The target is a YceI family protein from a Saprospirales bacterium, or possibly one domain of it.

Target sequence: MIGSFALQSQNIYYSREARISFYSKAPLEDIEAHNNRGSSVIDFDNCRIESSVLIRGFMFEKSLMQEHFNENYMESHKYPRATFKGTFVNCEEITIDSDGTYPFTVEGELEMREITGDVIAEGEIVVENGQISGKAEFTVKVTDYNIRIPALVSDNIARAIDVRIEANYQKLDR

Starting minibinder sequence: MSLEQFLKNLEKLQKILKKIFGKKNPEYKKEVDEIIEKAKKYVEKMGPSEETYKIVGLYIRLNPGPKGFEVFEEIFQ

Structure prediction before any mutation:
């Protein structure tokens, strides 16, 4: 029995160019930012995913908003990274040896500003000709991470941030 | 406050913010113009009201940030 675990191939896939985007409703102009240098690792054998991104890598259309985001909301010099660790709930339904589109749910924890919060992400893994790609979405409530948004007018600022992730993965060869 | 006065106040804000942020980076002058133009269009559409003032104030606090909001409050006193 022990020999069969030792003989299983390791199905670890990674990306260093994962694209993370976030979207929020805001007065007069919606907030949108993109970061194309996310790290992501999926261990299909153990049904785990870990991802990380530098906050300073988020690019905004307006440089003034980007500077404000980093200095006043995130304090990215002090808290440089967002990190996620999670588990695929339906991992057995994902067959990386067979072409297809595999919906998934991931339950995990997102850490930002040294605060950890629970996240449930929904998405899909696409396997095509040995190529693995994925996309996922979830929402973040900014107050859960002590990100203070001024409330001058009731309910005019979105409290939830929509997050979207897309990545092409490469197999980690040993 | 009348629509005309609200728009004049936004033009005053525009000039001051361009001086403040233009010193940091000349490219910020164009971004300030875009920010103020969007605010002007909103006020023209919605009319000068207490609600419009609060929404524009919040918009300025997000773009370009708290320093811009301080000037906004001073002008609109």
């Amino acid at each position: 029995m022990i020999g069969s675990f030792a003989l299983q191939s390791q199905n670890i896939y990674y990306s260093r160019e994962a694209r993370i985007s976030f979207y929020s409703k805001a007065p007069l102009e919606d907030i949108e930012a993109h970061n194309n240098r996310g790290s992501s690792v999926i261990d299909f054998d153990n049904c785990r995913i870990e991802s990380s991104v530098l906050i300073r890598g988020f690019m905004f259309e307006k440089s003034l908003m980007q500077e404000h985001f980093n200095e006043n909301y995130m304090e990215s010099h002090k808290y440089p990274r967002a990190t996620f660790k999670g588990t695929f709930v339906n991992c057995e339904e994902i067959t990386i040896d067979s072409d297809g589109t595999y919906p998934f749910t991931v339950e995990g924890e997102l850490e930002m500003r040294e605060i950890t919060g629970d996240v449930i992400a929904e998405g899909e893994i696409v396997v095509e000709n040995g190529q693995i790609s994925g996309k996922a979405e979830f929402t973040v409530k900014v107050t859960d991470y002590n990100i203070r948004i001024p409330a001058l007018v009731s309910d005019n600022i979105a409290r939830a941030i929509d997050v979207r992730i897309e990545a092409n993965y490469q197999k980690l060869d040993r | 406050m009348s629509l005309e006065q609200f728009l004049k106040n936004l033009e005053k804000l525009q000039k001051i913010l361009k001086k403040i942020f233009g010193k940091k980076n000349p490219e910020y002058k164009k971004e300030v113009d875009e920010i103020i133009e969007k605010a002007k269009k909103y006020v023209e559409k919605m009319g000068p009201s207490e609600e419009t003032y609060k929404i524009v104030g919040l918009y300025i606090r997000l773009n370009p940030g708290p320093k811009g909001f301080e000037v906004f409050e001073e002008i609109f006193q």

All structures and binding effects described here were computed, and only experiments could confirm them.

## Variant 1: position 42

Relative to the template (the best design so far, here the starting binder), arginine in place of Tyr42 weakened the predicted interaction. Tyr42, in the binder's second helix, had rested against Leu28 in a target loop. With arginine, the complex could not be modelled reliably. An aromatic ring offers leucine a broad nonpolar face, which a flexible, charged side chain probably replaced poorly.

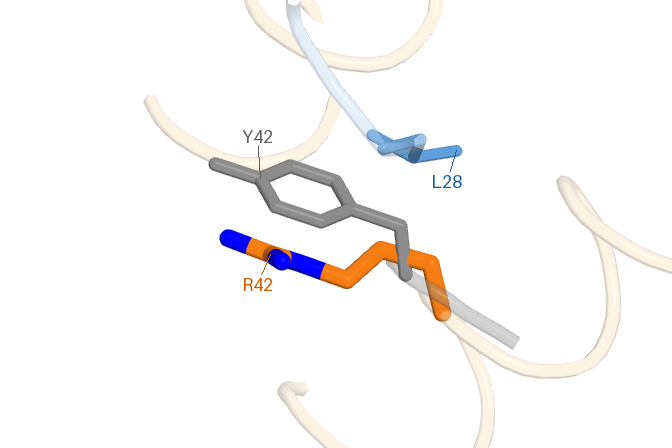
Arginine in place of Tyr42 near the target's Leu28, with the old side chain gray, the new one orange and target residues blue. Dashes in these pictures mark polar contacts in a single prediction; the discussion ignores those that don't recur across predictions.

## Variant 2: positions 35 and 55

Next to the template, the variant with tryptophan in place of Ile35 and methionine in place of Ile55 was predicted to bind far worse. Ile35, in helix 2, had lain against the target's Lys62, while Ile55, in helix 3, only grazed the target's Pro27 and Leu28. No dependable binding geometry emerged. The bulkier or longer side chains may have crowded the interface, but neither change was tested alone.

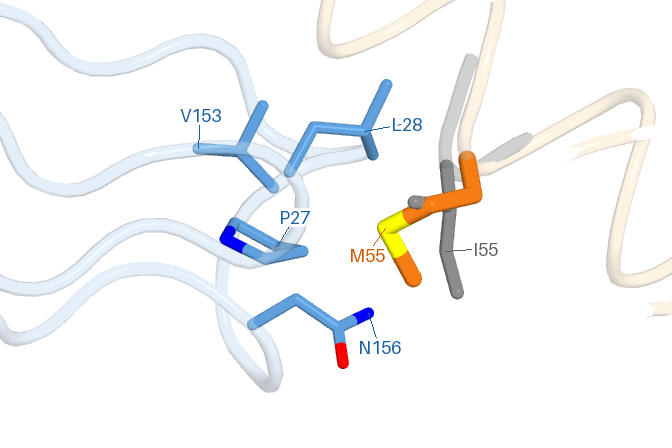
Methionine in place of Ile55, with the target's Pro27, Leu28, Val153 and Asn156.

## Variant 3: position 39

The computed effect of arginine in place of Ala39 was a decrease in binding. This helix 2 alanine had scarcely reached the target's Leu28. Arginine leaned against that leucine and formed a salt bridge with the target's Glu29, which the binder's Tyr59 now also touched. Meanwhile, the binder's Leu58 lost contact with the target's Pro27. That loss may have outweighed the gains, since exposed salt bridges often contribute little when water competes for both charges.

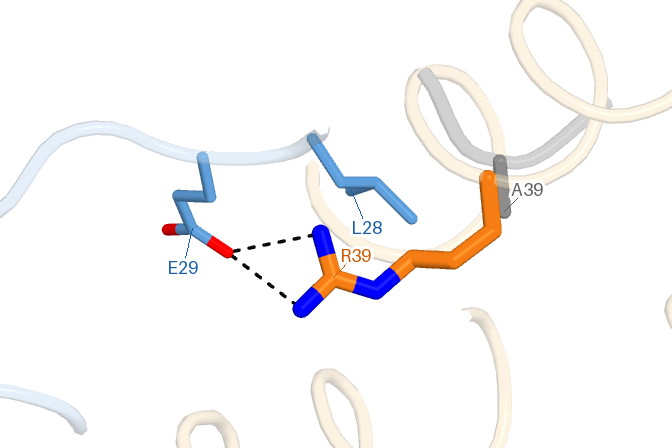
Arginine in place of Ala39, with the target's Leu28 and Glu29.

## Variant 4: positions 21 and 32

According to the model, leucine in place of Phe21 together with alanine in place of Val32 probably lowered affinity by a large margin. Phe21 in helix 1 had pressed against the target's Leu64, which Val32 in helix 2 brushed lightly. The variant's placement on the target was uncertain. Both changes shrank side chains near the same leucine, so they plausibly left it poorly covered, though their separate effects were unknown.

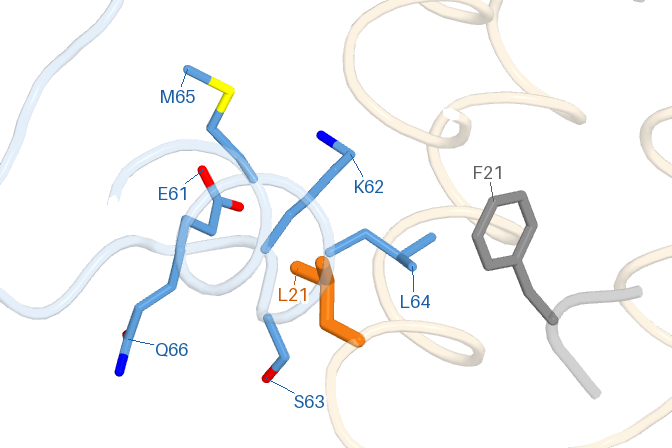
Leucine in place of Phe21, overlaid on the template's pose, with target residues Glu61 through Gln66.

## Variant 5: positions 59 and 69

Phenylalanine in place of Tyr59 and glutamate in place of Phe69 probably left the binder holding the target about as tightly, by the model's estimate. Tyr59 in helix 3 had contacted the target's Pro27 and Leu28, and phenylalanine kept only Leu28. Position 69, in helix 4, made no consistent target contact with either residue. The binder's Leu58 also parted from the target's Pro150, and its Pro64 from the target's Leu64. The tyrosine hydroxyl seemed dispensable here, but with no gain the template stayed as it was.

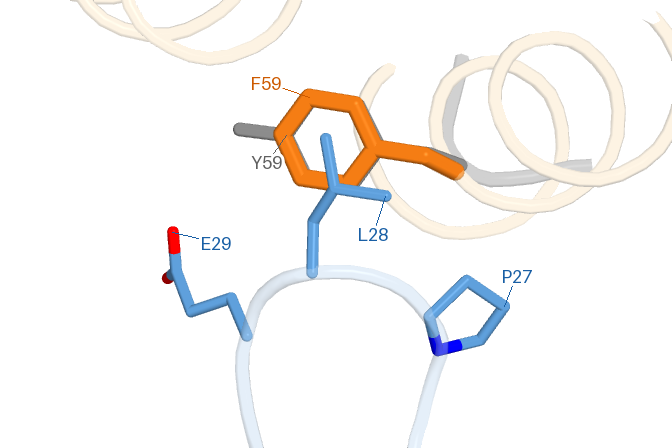
Phenylalanine in place of Tyr59, with the target's Pro27, Leu28 and Glu29.

## Variant 6: positions 39 and 51

Compared with the template, arginine in place of Ala39 plus methionine in place of Glu51 made the modelled interaction much weaker. Ala39 had been at the edge of the target's Leu28, and Glu51 in helix 3 had no stable target contact. The new complex was too uncertain to interpret. Arginine alone had cost less, suggesting that methionine added to the penalty, although the contacts did not show why.

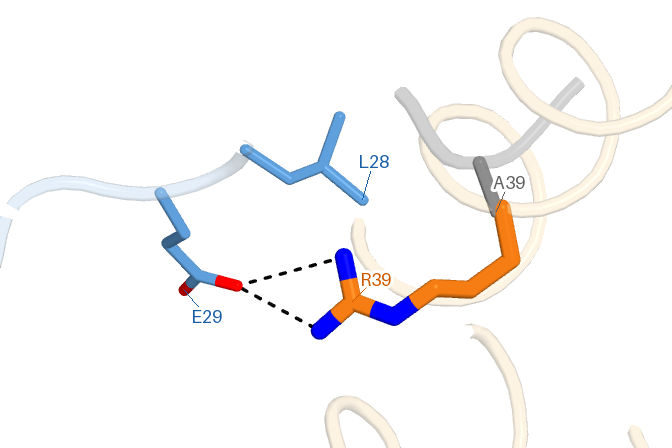
Arginine in place of Ala39, shown beside the target's Leu28 and Glu29.

## Variant 7: position 31

The variant with lysine in place of Glu31 was expected to bind far worse than the template. From helix 2, Glu31 had nestled against the target's Lys62 and Ser63 and hydrogen bonded to the backbone of Ser63 and Leu64. Lysine gave no trustworthy bound structure. A carboxylate is well suited to accepting hydrogen bonds from backbone NH groups near the start of a helix. Lysine cannot accept them, and it probably also brought positive charge close to the target's Lys62.

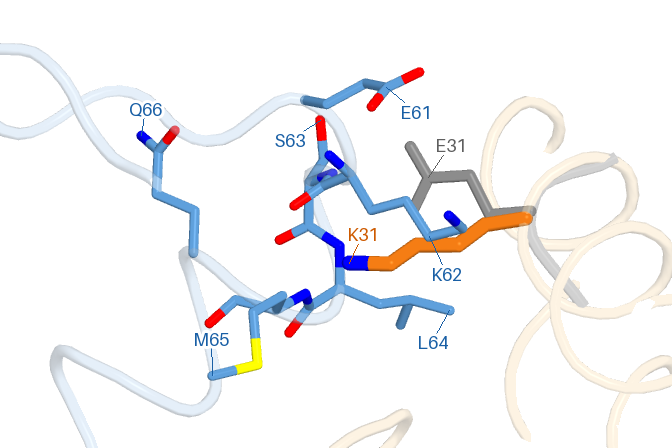
Lysine in place of Glu31, overlaid on the template's pose, with target residues Glu61 through Gln66.

## Variant 8: position 61

For proline in place of Arg61, the calculated result was an increase in binding. Arg61, late in helix 3, had touched the target's Pro150. Proline kept that contact and added a hydrogen bond from its backbone to the target's Tyr73. The binder's Phe21, Tyr53 and Leu62 gained contacts with the target's His68, Leu152 and Ile31, respectively, while its Leu58 let go of the target's Pro150 and Leu152.

Proline restricts the backbone and tends to bend helices, so it may have reshaped this segment to fit the target more closely. This variant became the template.

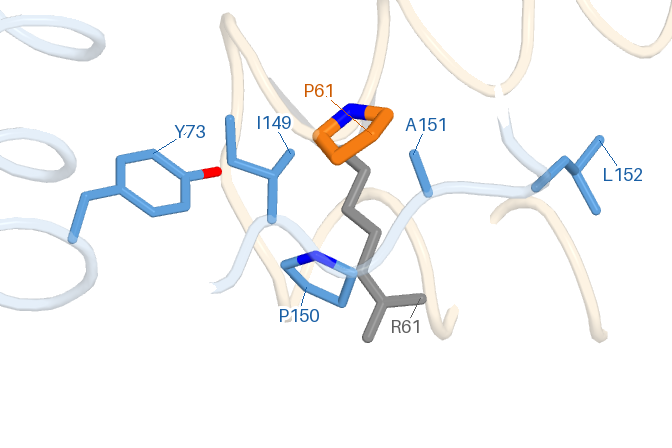
Proline in place of Arg61, with the target's Tyr73 and Ile149 through Leu152.

## Variant 9: positions 48 and 64

In the model, alanine in place of Pro48 combined with tyrosine in place of Pro64 probably reduced affinity sharply. Position 48, in a binder loop, had no lasting target contact before or after. At the end of helix 3, tyrosine preserved Pro64's backbone hydrogen bond to the target's His68 and added contact with the target's Leu64. The contacts did not explain the decline, which could have reflected the ring's bulk or the loss of either proline's rigidity.

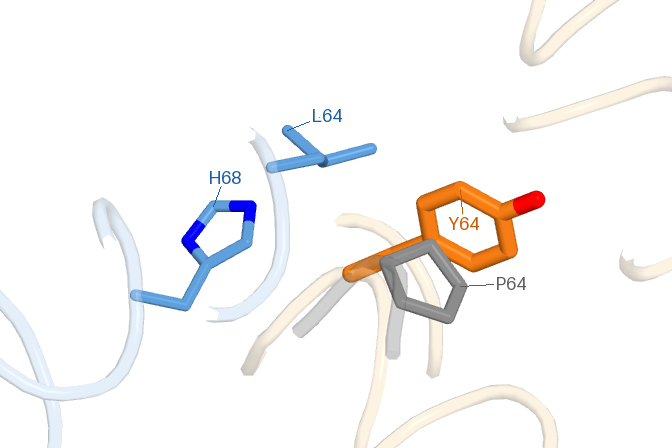
Tyrosine in place of Pro64, with the target's Leu64 and His68.

## Variant 10: positions 36 and 64

Leucine in place of Ile36 and alanine in place of Pro64 probably left the binder gripping the target far more tightly, as computed. Position 36 in helix 2 had no regular target contact either way, and Ala64 retained the backbone hydrogen bond to the target's His68. The gains appeared elsewhere. The binder's Glu31 made an additional hydrogen bond to the target's Ser63, its Leu58 met the target's Ala151, and its Asn63 hydrogen bonded to the target's Lys62.

Alanine may have relaxed the backbone without adding bulk, or leucine may have adjusted the binder's internal packing. Neither could be credited alone, and both entered the template alongside Pro61.

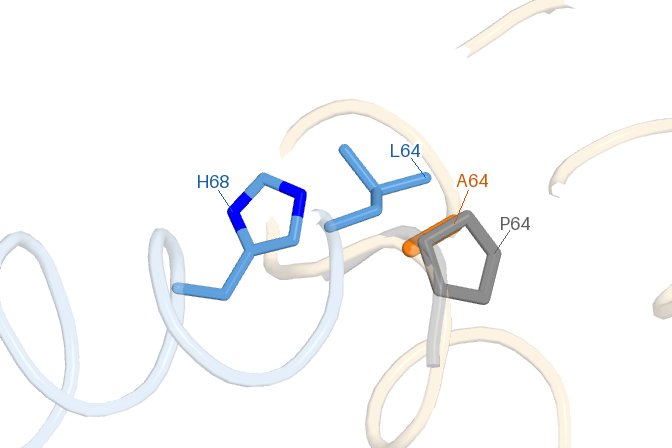
Alanine in place of Pro64, with the target's Leu64 and His68.

## Variant 11: positions 31 and 64

Against the new template, aspartate in place of Glu31 and phenylalanine in place of Ala64 greatly weakened the predicted interaction. Aspartate still touched the target's Lys62 and hydrogen bonded to the backbone of its Leu64, which it now also lay against, but all of glutamate's interactions with Ser63 disappeared. Phe64 kept the backbone bond to the target's His68 and touched the target's Leu64, while the binder's Pro66 lost the target's Tyr73. Aspartate, one carbon shorter, may have lacked the reach, and the ring may have displaced its neighbours.

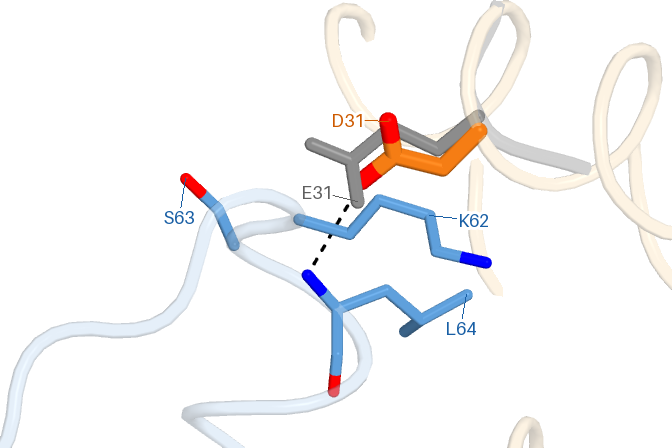
Aspartate in place of Glu31, with the target's Lys62, Ser63 and Leu64.

## Variant 12: position 54

With phenylalanine in place of Lys54, the variant was modelled as binding worse than the template. Lys54 in helix 3 had lain along the target's Val153, whereas phenylalanine only skimmed the target's Leu152. Lysine's flexible hydrocarbon stem can cover a nonpolar residue while its charge stays in water. The rigid ring apparently could not follow the same path.

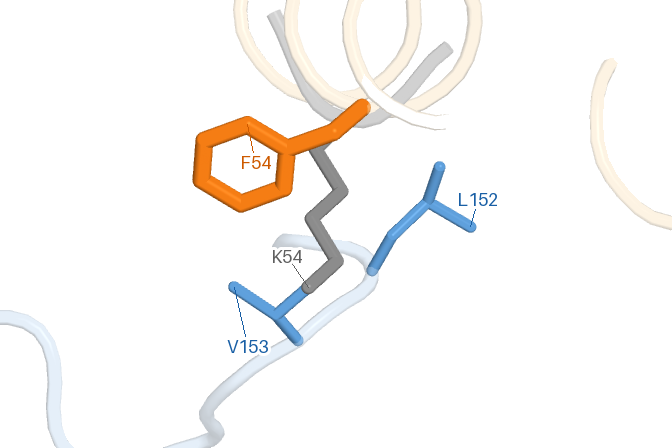
Phenylalanine in place of Lys54, with the target's Leu152 and Val153.

## Variant 13: position 57

The predicted change for alanine in place of Gly57 was a large drop in binding. Gly57 in helix 3 had sat just within reach of the target's Pro150, Ala151 and Leu152. With alanine, the model found no convincing arrangement of the complex. Alanine normally stabilizes a helix better than glycine, so the likely problem was space: even a methyl group may have kept this target loop from approaching.

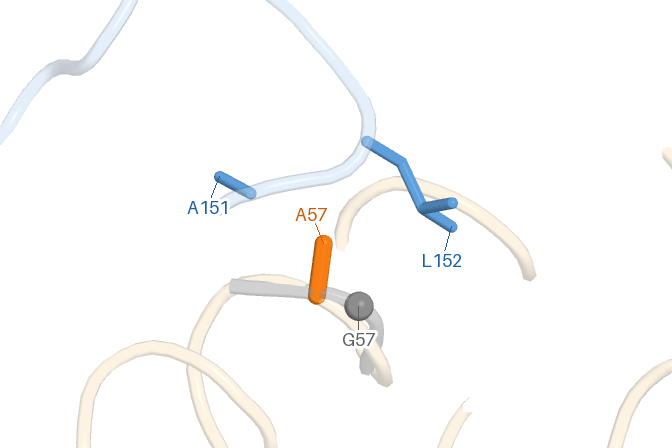
Alanine in place of Gly57, overlaid on the template's pose, with the target's Ala151 and Leu152.

## Variant 14: positions 62 and 64

Going by the model, phenylalanine in place of both Leu62 and Ala64 probably cut affinity substantially. Leu62 in helix 3 had fitted against the target's Ile31 and Ile149. Phe62 kept Ile31 but traded Ile149 for the target's Met65 and Tyr73. Phe64 touched the target's Leu64 and lost the backbone bond to His68.

The binder's Ile55 gained contact with the target's Leu28, but its Lys38 lost a salt bridge to the target's Glu29. The binder's Asn63 and Pro66 also lost their links to the target's Lys62 and Tyr73, respectively. Together, the rings may have wedged the binder out of position.

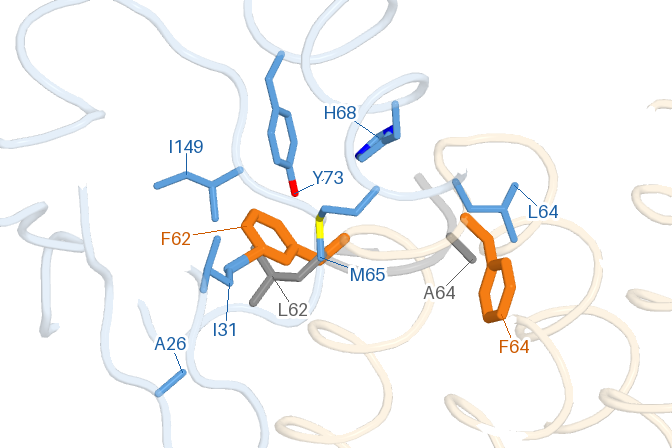
Phenylalanine in place of Leu62 and Ala64, with target residues including Ile31, Leu64, Met65, His68, Tyr73 and Ile149.

## Variant 15: positions 28 and 38

Proline in place of Tyr28 and glutamate in place of Lys38, both in helix 2, probably left the binder attached far less tightly, according to the prediction. Tyr28 had covered the target's Ser63, Leu64 and Glu67 and hydrogen bonded to Glu67, whereas proline touched only Leu64. Lys38 had rested on the target's Leu28 and paired with its Glu29, but glutamate hardly reached Leu28 and lost the salt bridge.

The binder's Lys24 also lost its contact and salt bridge with the target's Glu67, and its Tyr53 left the target's Leu152. Helix distortion by proline and repulsion between glutamates were both plausible causes.

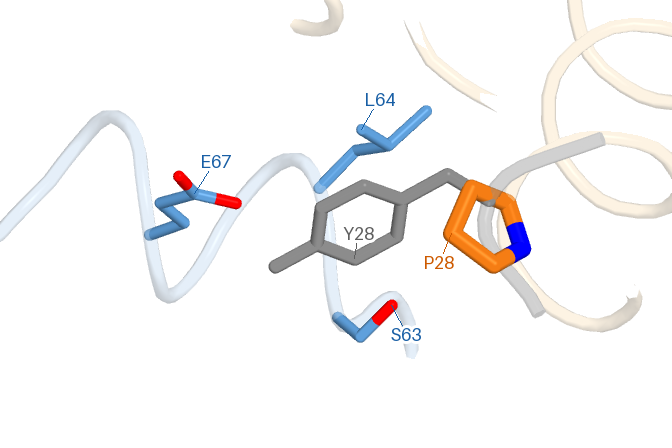
Proline in place of Tyr28, with the target's Ser63, Leu64 and Glu67.

## Variant 16: position 73

Relative to the template, arginine in place of Glu73 made the computed interaction neither clearly stronger nor weaker. Glu73 in helix 4 had only brushed the target's Leu152, and arginine made no persistent contact. This position was probably too peripheral for its charge to matter much, and the change was not kept.

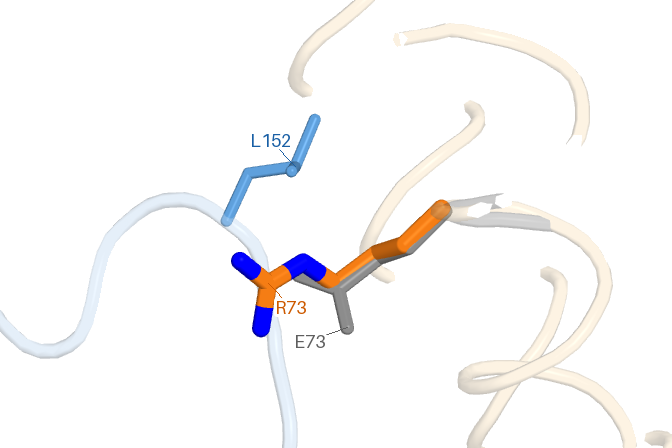
Arginine in place of Glu73, with the target's Leu152.

## What the predictions favor

The best design was variant 10, carrying leucine in place of Ile36, proline in place of Arg61 and alanine in place of Pro64. It was predicted to bind far better than the starting design, with a confidently modelled interface.

Final sequence: MSLEQFLKNLEKLQKILKKIFGKKNPEYKKEVDEILEKAKKYVEKMGPSEETYKIVGLYIPLNAGPKGFEVFEEIFQ

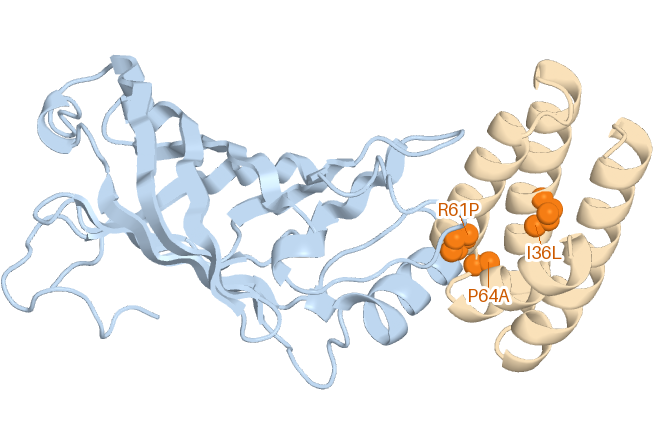
The final complex, with the target pale blue, the binder pale orange and side chains that differ from the start shown as orange spheres.

Around the target's Lys62 to His68, the predictions favored a combination of hydrogen bonding and nonpolar cover. The binder's Glu31 bonded to the target's Ser63 and Leu64, its Phe21 and Tyr28 covered that leucine, and its Lys24 and Tyr28 engaged the target's Glu67. The binder's Ile35 and Asn63 met the target's Lys62.

At the target's Pro27 to Glu29 loop, they favored aromatic rings at binder positions 42 and 59, a small residue at 39, and Lys38 opposite the target's Glu29. Near the target's Ile149 to Val153, they favored glycine at binder position 57, proline at 61, lysine at 54 and leucine at 58 and 62. The binder's Tyr53, Phe69 and Phe72 also lay against this loop in the final model, although their importance was not isolated.

The clearest things to avoid were lysine at binder position 31, arginine at 39 or 42, phenylalanine at 54 and even a methyl group at 57. Every variant with an aromatic ring at binder position 64 also fared much worse, though always alongside another change. Overall, the predictions favored a close fit that preserved the hydrogen bonds over extra contacts from larger side chains.